Reading a nanobody interface on a bacterial nuclease

The starting design is a 118-residue nanobody that rests all three of its CDR loops on a largely helical surface of a nuclease from Pseudomonadota.

Target sequence, which may be one domain of the protein: MRLVIFLLTLSALGQSAFAETVITGDQFRVVDGDTVHIGSHKIRLIGIDAPERHQQCRNDENIRWDCGRVATDMLAGMLESADGGIRCVITGRDKYQRLLGTCYANMGDGGSVEGGIDVQKALIRSGFAVAEYADQYIPDEEAARKAERGIWSGCFTRPKKWRRKHRDCD

Starting nanobody: QVQLQESGGGLVQPGGSLRLSCAASGFRISDHFMSWVRQAPGEGREWVSSIFFDGDFKYYADSVKGRFTIARDNVKNTLYLLMDSLKSDDTAVYYCARSFGIYGPSSWGQGTQVTVSS

Backbone model:
Amino acid sequence: MRLVIFLLTLSALGQSAFAETVITGDQFRVVDGDTVHIGSHKIRLIGIDAPERHQQCRNDENIRWDCGRVATDMLAGMLESADGGIRCVITGRDKYQRLLGTCYANMGDGGSVEGGIDVQKALIRSGFAVAEYADQYIPDEEAARKAERGIWSGCFTRPKKWRRKHRDCD
Amino acid sequence: QVQLQESGGGLVQPGGSLRLSCAASGFRISDHFMSWVRQAPGEGREWVSSIFFDGDFKYYADSVKGRFTIARDNVKNTLYLLMDSLKSDDTAVYYCARSFGIYGPSSWGQGTQVTVSS
């Protein structure tokens, strides 16, 4: 009797112990193209690197445009349009005490993706972030690059290099 | 070369309706994030609506939500903005763009004027 009860509770505890840490909310502030605050939580979107807030890119006519501001506005628009709410699945914390997570925009009734749209994937596929720090979004970056979307329409400096004061056009 | 040409603006009474069109050439709108942006006299540009390149993800500014519908026709390579229940605050020049937001694209047309006045 005691051993059977112990095994059943351990299975339930095991599933509960691996339940994802989830942040939800409708009060948010977008800091830049890969960082959002939801309530008091500071969340860094994993697997991507967006143009820095003041970063400029060049378009297909070699004219400068504010790609950092556009990437920031893109993220804000996705989150503002999430009528079904915002859900961020947290998988870690960085040395700056930001939560590391993947955020989903639930478009409400009639949305095309159950559980919401992966915001990182949407940013990458739209050409407003690069795949960085993980492999999961590399195919989405390739699709954006081949379609010449957003930052891929012209010359830009990868955000990591731009932060190091390297100002080149690849 | 990328070109965007807006049309369908005009003078309309409050509560009226208009359909704006944006004919695109030099690229397929189904491959891009497309937006409507507006600018009222003496004001900065305001984002209105966007459509994701697969068509199912549509975004609206709070000021137009429930009144405006973004749509596209991939065969005609044309973006639309269906505007209902128009208010005087909707008076502006409307632009379409191959981008999200107001700070990026070189590929805006000359715009189409919408005037809501009694």

Residues are numbered sequentially along each chain, without an antibody numbering scheme. All structures here are computer models, and every effect on binding is predicted from them rather than measured.

The starting interface is rich in aromatic rings. In the binder's CDR2, Phe52 lies against target Ala122, Phe53 against Arg125 and Arg149, Phe57 against Met78, Met107 and Ile117, and Tyr59 against Gly77 and Met78. Phe33 of CDR1 and Phe100 of CDR3 both meet target Met74. Binder Tyr103 covers target Arg69 and Val70 and hydrogen-bonds to the arginine, while binder Asp31 has a backbone hydrogen bond with target Arg149. Each step below alters the best design so far, and its substitutions are carried forward only if it improves on that design.

1. Is F53R+F100T expected to raise affinity or lower it? It is expected to lower it. The variant cannot be placed reliably on the target, so any explanation rests on the old contacts. Arginine at 53 would bring a positive charge up to target Arg125 and Arg149, and threonine at 100 offers target Met74 less nonpolar surface than a ring does. The starting design stays.

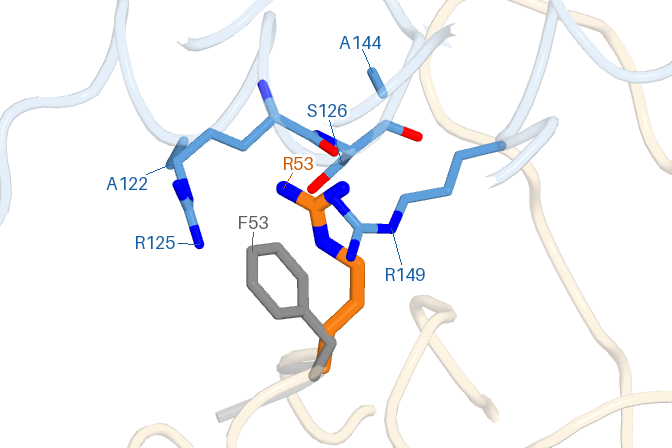
F53R laid onto the earlier pose near target Arg125 and Arg149, with the old side chain gray, the new one orange and target residues blue. Here and below, any dashes link polar atoms that lie close in one sampled model; the text follows the consensus of the predictions, so the two can differ.

2. Would the F33Y+S99R+S106G variant be expected to bind less well than the best design so far? Yes, weaker binding is predicted. Tyrosine adds a hydroxyl to the CDR1 ring beside target Met74. In CDR3, a bulky arginine replaces a serine with no lasting target contact, and flexible glycine replaces one that grazes target Asp60 and Glu61. No dependable pose emerges to show which change matters, and none is kept.

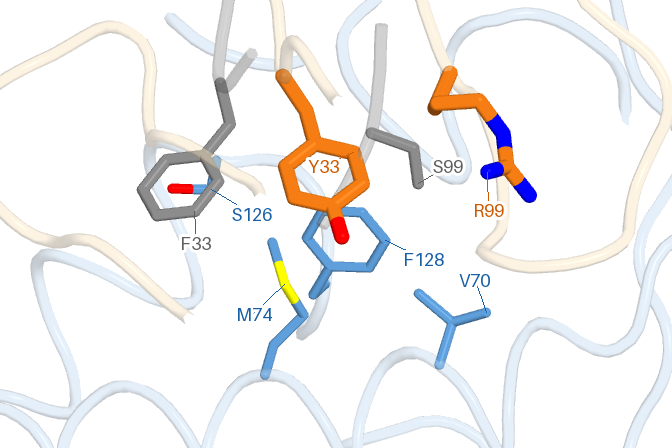
F33Y and S99R, shown with target Val70, Met74, Ser126 and Phe128.

3. Does F52T+Y103Q make the modelled association less stable? No, it is predicted to become more stable. In CDR2, Thr52 gives up the ring's contact with target Ala122 and only brushes Met74 and Ser126. In CDR3, residue 103 leaves target Arg69 and Val70 for Trp65 and Asp66, and the glutamine hydrogen-bonds to both the backbone and side chain of Asp66. Binder Tyr59 trades its contact with target Met78 for a hydrogen bond to the Met74 backbone. These polar links may outweigh the lost packing, and both substitutions are carried forward.

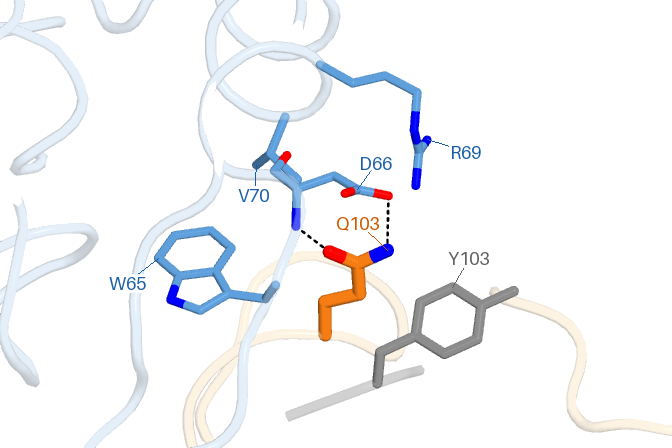
Y103Q with target Trp65, Asp66, Arg69 and Val70, the old binder laid onto the new pose.

4. If F53P+Q103K were the only difference from the best design so far, would predicted binding remain the same? No, it is expected to decrease. Phe53 spans target Arg125, Ser126 and Arg149, whereas proline reaches only Arg149. Lys103 loses the hydrogen bonds to target Asp66 and merely skims Asn59 and Trp65. A salt bridge forms between binder Asp54 and target Arg125, but another breaks between binder Arg98 and target Asp60. The losses appear to dominate, and the pair is dropped.

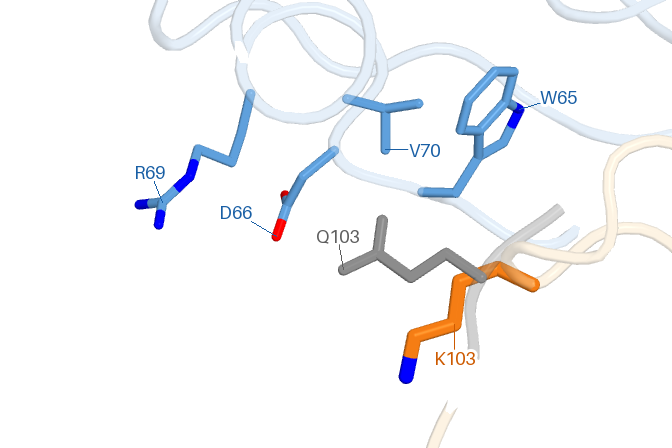
Q103K beside target Trp65, Asp66, Arg69 and Val70.

5. How would you characterise the impact of F33M+F100I on the bound state? The modelled bound state is greatly stabilised. Met33 keeps target Met74 while releasing Ser126 and Phe128. Residue 100 moves from target Val70 and Met74 to Trp65, Phe128 and Gly150, where aromatic surfaces plausibly suit a branched hydrocarbon. Binder Ile102 now meets target Met74, and binder Pro105 meets Trp65. This reseating of CDR3 seems to outweigh binder Tyr59 losing its hold on Met74 and framework Lys65 losing a salt bridge to target Glu80. Both substitutions are kept.

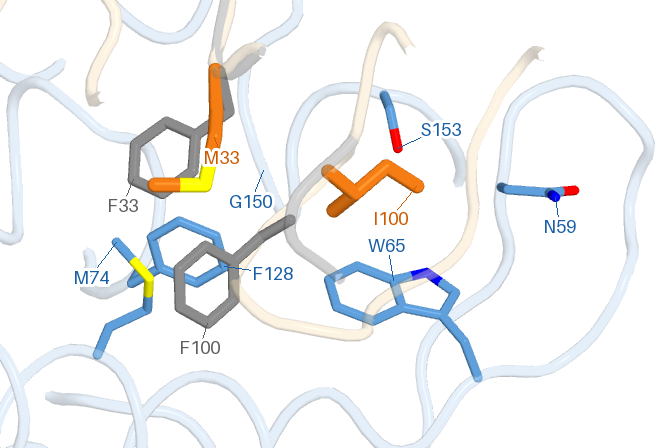
F100I and F33M with target Trp65, Met74, Phe128 and Gly150, the old binder laid onto the new pose.

6. What would you predict for complex formation with T52N+F53R+I102V? It is predicted to be strongly disfavoured. The new contacts are unknown because the variant finds no trustworthy pose. As in step 1, arginine at 53 may be repelled by the target's arginines. Valine also shortens the side chain resting on target Met74, and asparagine alters a light contact with Met74 and Ser126. The step 5 design stands.

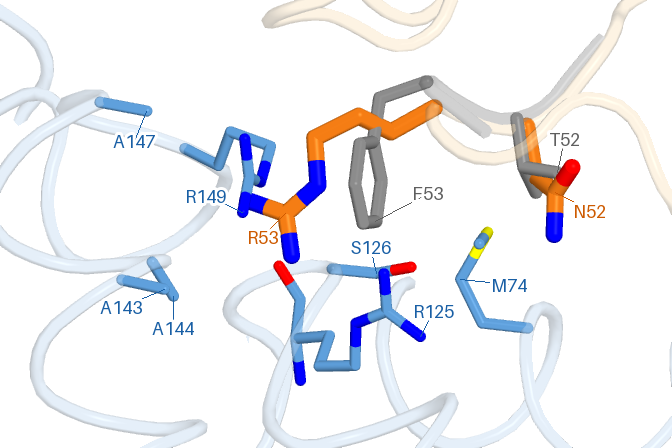
F53R and T52N laid onto the earlier pose, near target Met74, Arg125, Ser126 and Arg149.

7. Is F53Y+D54N+R98E expected to enhance affinity or reduce it? It is expected to reduce it sharply. Tyr53 stays against both target arginines and adds a hydrogen bond to Arg125, but neutral Asn54 loses the salt bridge that Asp54 makes to that residue. In CDR3, Glu98 reverses the charge near target Asp60 and loses a faint contact there. Binder Ile100 also slips off target Phe128 and Gly150. The added hydrogen bond apparently cannot cover these costs, so nothing is kept.

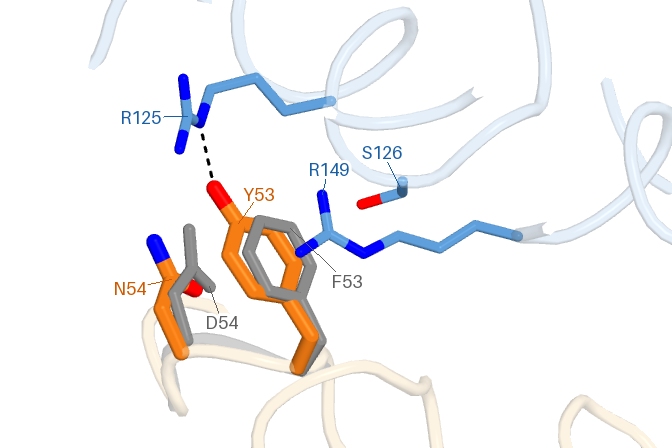
F53Y and D54N with target Arg125, Ser126 and Arg149.

8. Is weaker binding to be expected from D54Q+I100Y? Yes, much weaker binding is predicted. Gln54 hardly reaches target Arg125 and has no charge to pair with it. Tyr100 retains target Gly150 but loses Trp65 and Phe128, suggesting that the ring cannot sit where isoleucine does. Binder Phe57 and Ile102 also part from target Ala122 and Met74, respectively. The variant is set aside.

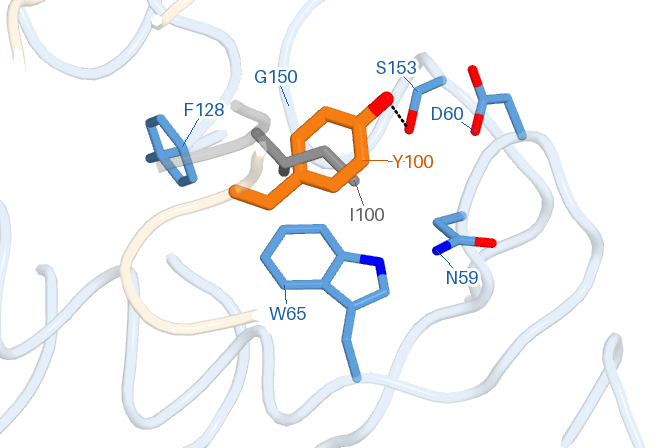
I100Y among target Asn59, Trp65, Phe128, Gly150 and Ser153.

9. Does M33L+D54N make the modelled association less stable? Yes, it is computed to be far less stable. Leu33 touches target Met74 just as methionine does, while Asn54 again loses the salt bridge to target Arg125, and binder Ile100 leaves target Phe128 and Gly150. Asparagine is close to aspartate in shape, which makes the missing charge a likely cause, though leucine may contribute. Neither substitution is retained.

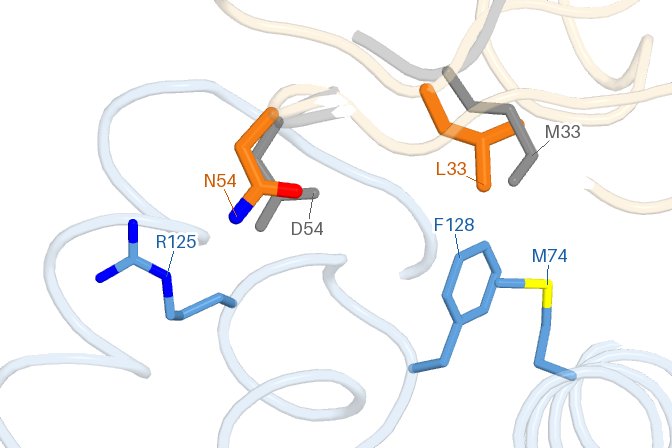
M33L and D54N with target Met74, Arg125 and Phe128.

10. If only D54W+F57A were introduced, would binding be expected to stay the same? No, it is predicted to fall steeply. The pose is too uncertain to read, but tryptophan cannot replace a salt bridge to target Arg125. Alanine removes the ring that covers target Met78, Met107, Ile117 and Ala122, probably leaving that hydrophobic patch poorly filled. The best design so far is unchanged.

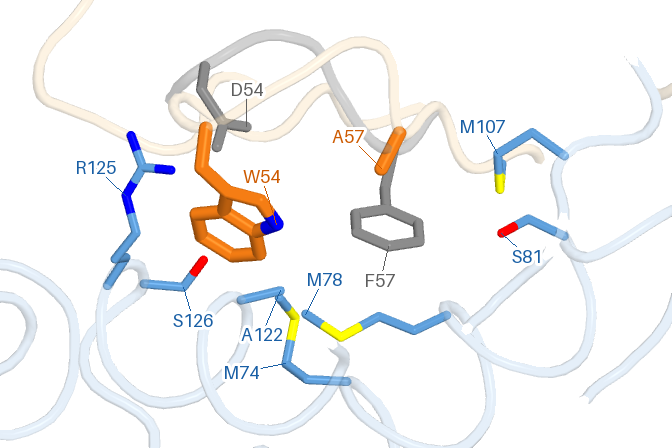
F57A and D54W laid onto the earlier pose, near target Met78, Met107, Ala122 and Arg125.

11. How does M33V+D54Y affect the bound state? It is predicted to destabilise it greatly. Shorter Val33 loses target Met74 and only grazes Ser126. Tyr54 exchanges the salt bridge for packing along target Ile117, Lys121, Ala122 and Arg125. The nanobody shifts, and its Asp56, Phe57 and Ile100 lose target Ile117, Ala122 and Gly150, respectively. The larger side chain may be gaining contacts at its neighbours' expense, and the pair is discarded.

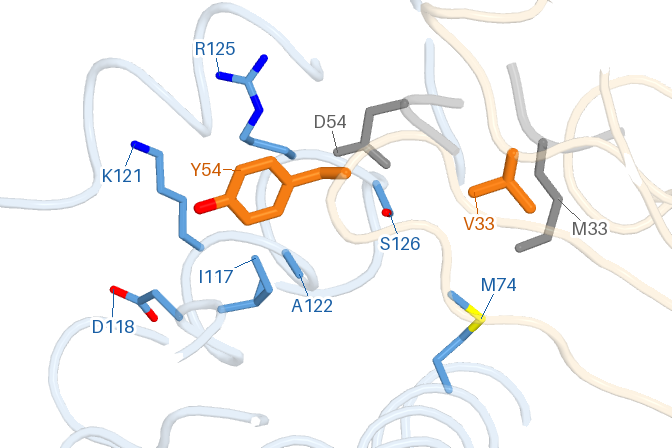
D54Y and M33V with target Met74, Ile117, Lys121, Ala122, Arg125 and Ser126.

12. What outcome would you predict for F53P+P105K? Complex formation is predicted to be heavily disfavoured. As in step 4, Pro53 keeps only target Arg149, presumably because it lacks a broad face to lay across both arginines. In CDR3, Lys105 gives up proline's packing against target Trp65 for a glancing contact with Glu61. The binder moves, with Ile100 leaving target Gly150 and Ile102 leaving target Met74. Neither change goes forward.

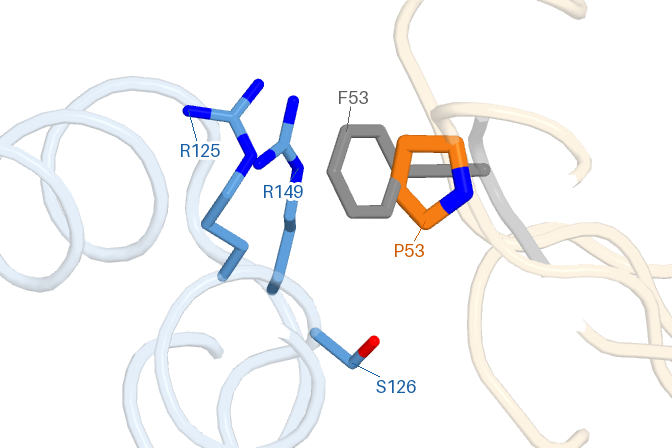
F53P beside target Arg125, Ser126 and Arg149.

13. Should F57I+I100V be expected to enhance or reduce affinity? A large reduction is expected. Both positions stay hydrophobic but shrink, one facing the patch around target Met107 and the other facing target Trp65 and Phe128. This suggests that size and shape matter as well as oiliness, although no reliable pose is available to support the idea. The step 5 design remains in place.

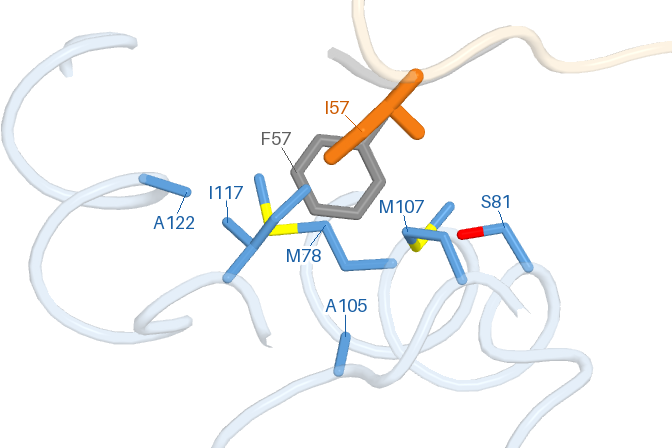
F57I laid onto the earlier pose, among target Met78, Met107, Ile117 and Ala122.

14. Would the F53D+D54Y+F57L variant be expected to bind less well than the best design so far? Yes, weaker binding is predicted. Asp53 forms salt bridges with target Arg125 and Arg149. Tyr54 loses its position's salt bridge, packs as in step 11 and hydrogen-bonds to the backbone of target Asp118. Leu57 holds most of the hydrophobic patch but misses target Ala122. The pose shifts, taking binder Ile100 off target Trp65 and Gly150. The acid at 53 may partly stand in for the one removed from 54, but the variant is not kept.

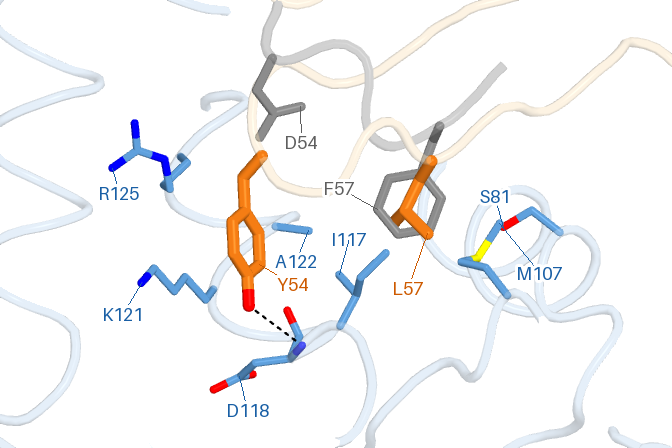
F57L and D54Y with target Met107, Ile117, Asp118, Ala122 and Arg125.

15. Is F57I+I100A predicted to loosen the association? Yes, the modelled association is much less stable. Ile57 reaches target Met107 and Ile117 but no longer Met78 or Ala122. Ala100 loses target Trp65, Phe128 and Gly150 and just brushes Met74. The nanobody settles differently, with its Ile102 and Pro105 losing their packing and its Asp62 approaching the like charge of target Glu80. Trimming both side chains seems to unseat the wider interface, and neither change is adopted.

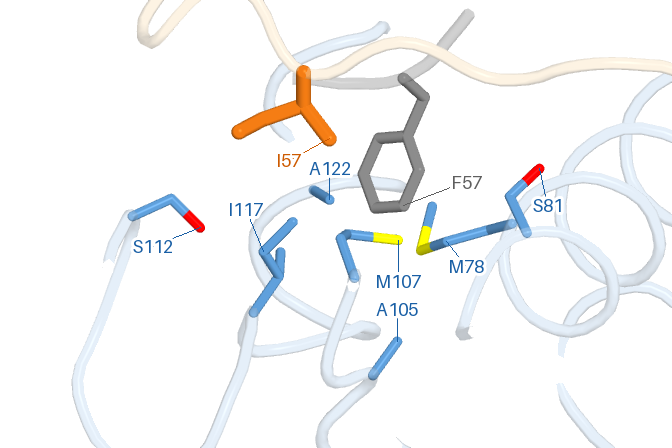
F57I with target Met78, Ser81, Met107, Ile117 and Ala122.

16. With D56M+P105L as the only difference, would binding be expected to remain the same? No, it is predicted to decrease. In CDR2, Met56 lies against target Ile117 as aspartate does, so the more hydrophobic side chain finds no new partner. Leu105 loses proline's contact with target Trp65 and makes no lasting replacement. That loss is the more visible explanation, though the two effects cannot be separated. Both substitutions are left behind.

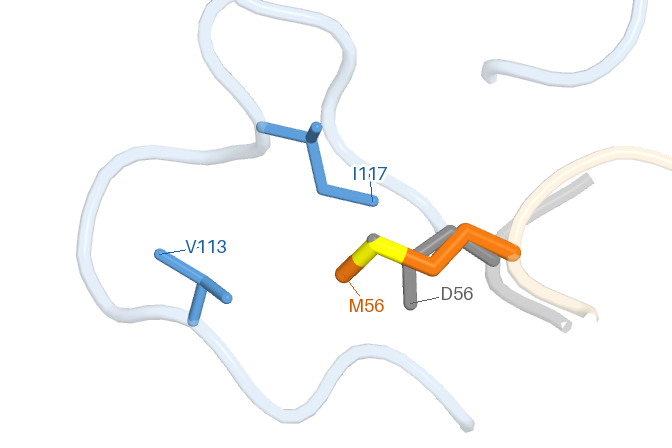
D56M near target Val113 and Ile117.

17. How would you describe the effect of I29F+Q103Y+G104V on the bound state? It is predicted to be stabilised. Gln103, hydrogen-bonded in step 3, has no steady partner in the step 5 design, whereas tyrosine both packs against target Asp73 and hydrogen-bonds to it. Gly104 only skims target Val70, while valine supplies a nonpolar side chain for target Trp65, which binder Pro105 releases. Residue 29 in CDR1 has no steady target contact before or after, so contacts do not explain its role. Binder Asp31 gains target Ala147 and a salt bridge to Arg149, and binder Tyr59 regains its bond to the Met74 backbone, although binder Ile100 loses target Phe128. All three substitutions are kept.

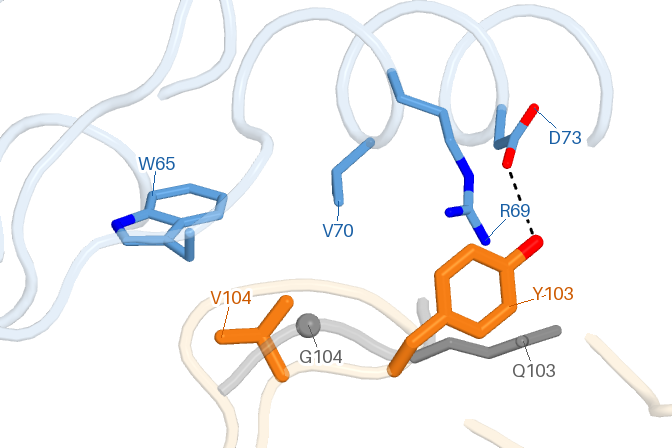
Q103Y and G104V with target Trp65, Arg69, Val70 and Asp73.

The step 17 design is the best overall and is predicted to bind far better than the start. It carries I29F+F33M+F52T+F100I+G104V, with position 103 back at tyrosine, and its interface is modelled with confidence.

Final nanobody: QVQLQESGGGLVQPGGSLRLSCAASGFRFSDHMMSWVRQAPGEGREWVSSITFDGDFKYYADSVKGRFTIARDNVKNTLYLLMDSLKSDDTAVYYCARSIGIYVPSSWGQGTQVTVSS

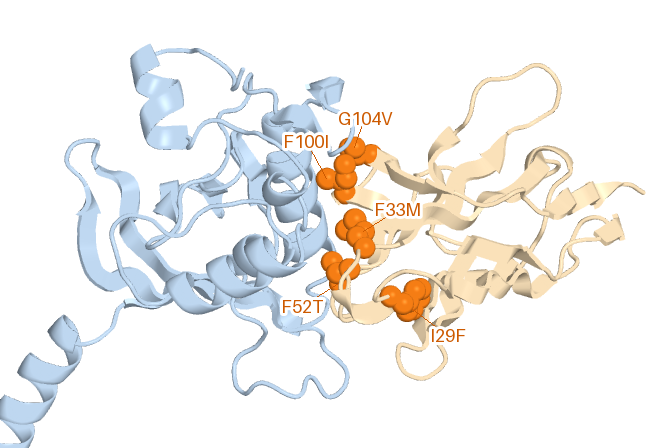
The whole final complex, with the target pale blue, the binder pale orange and side chains that differ from the start as orange spheres.

What does this target want from a binder? Because substitutions always come in groups here, each preference is an inference. In CDR2, the predictions favour phenylalanine at 53 across target Arg125 and Arg149, and phenylalanine at 57 over target Met78, Met107, Ile117 and Ala122. They also favour acids near those arginines. Binder Asp31 pairs with Arg149, and every variant lacking Asp54 fares worse, although its salt bridge is not among the final contacts.

Along the target helix bearing Asp73 and Met74, the favoured arrangement has the binder's nonpolar Met33 and Ile102 for packing, with Tyr59 and Tyr103 adding hydrogen bonds. Around target Trp65, it has the branched hydrocarbons Ile100 and Val104. Binder Asp56 against target Ile117 and binder Lys65 paired with target Glu80 complete the interface.

The predictions argue against arginine or proline at 53, neutral or bulky residues at 54, smaller side chains at 57, and either shrinking Ile100 or exchanging it for a ring. They also favour judging a new contact by what happens around it, since a local gain can come with lost packing in another loop.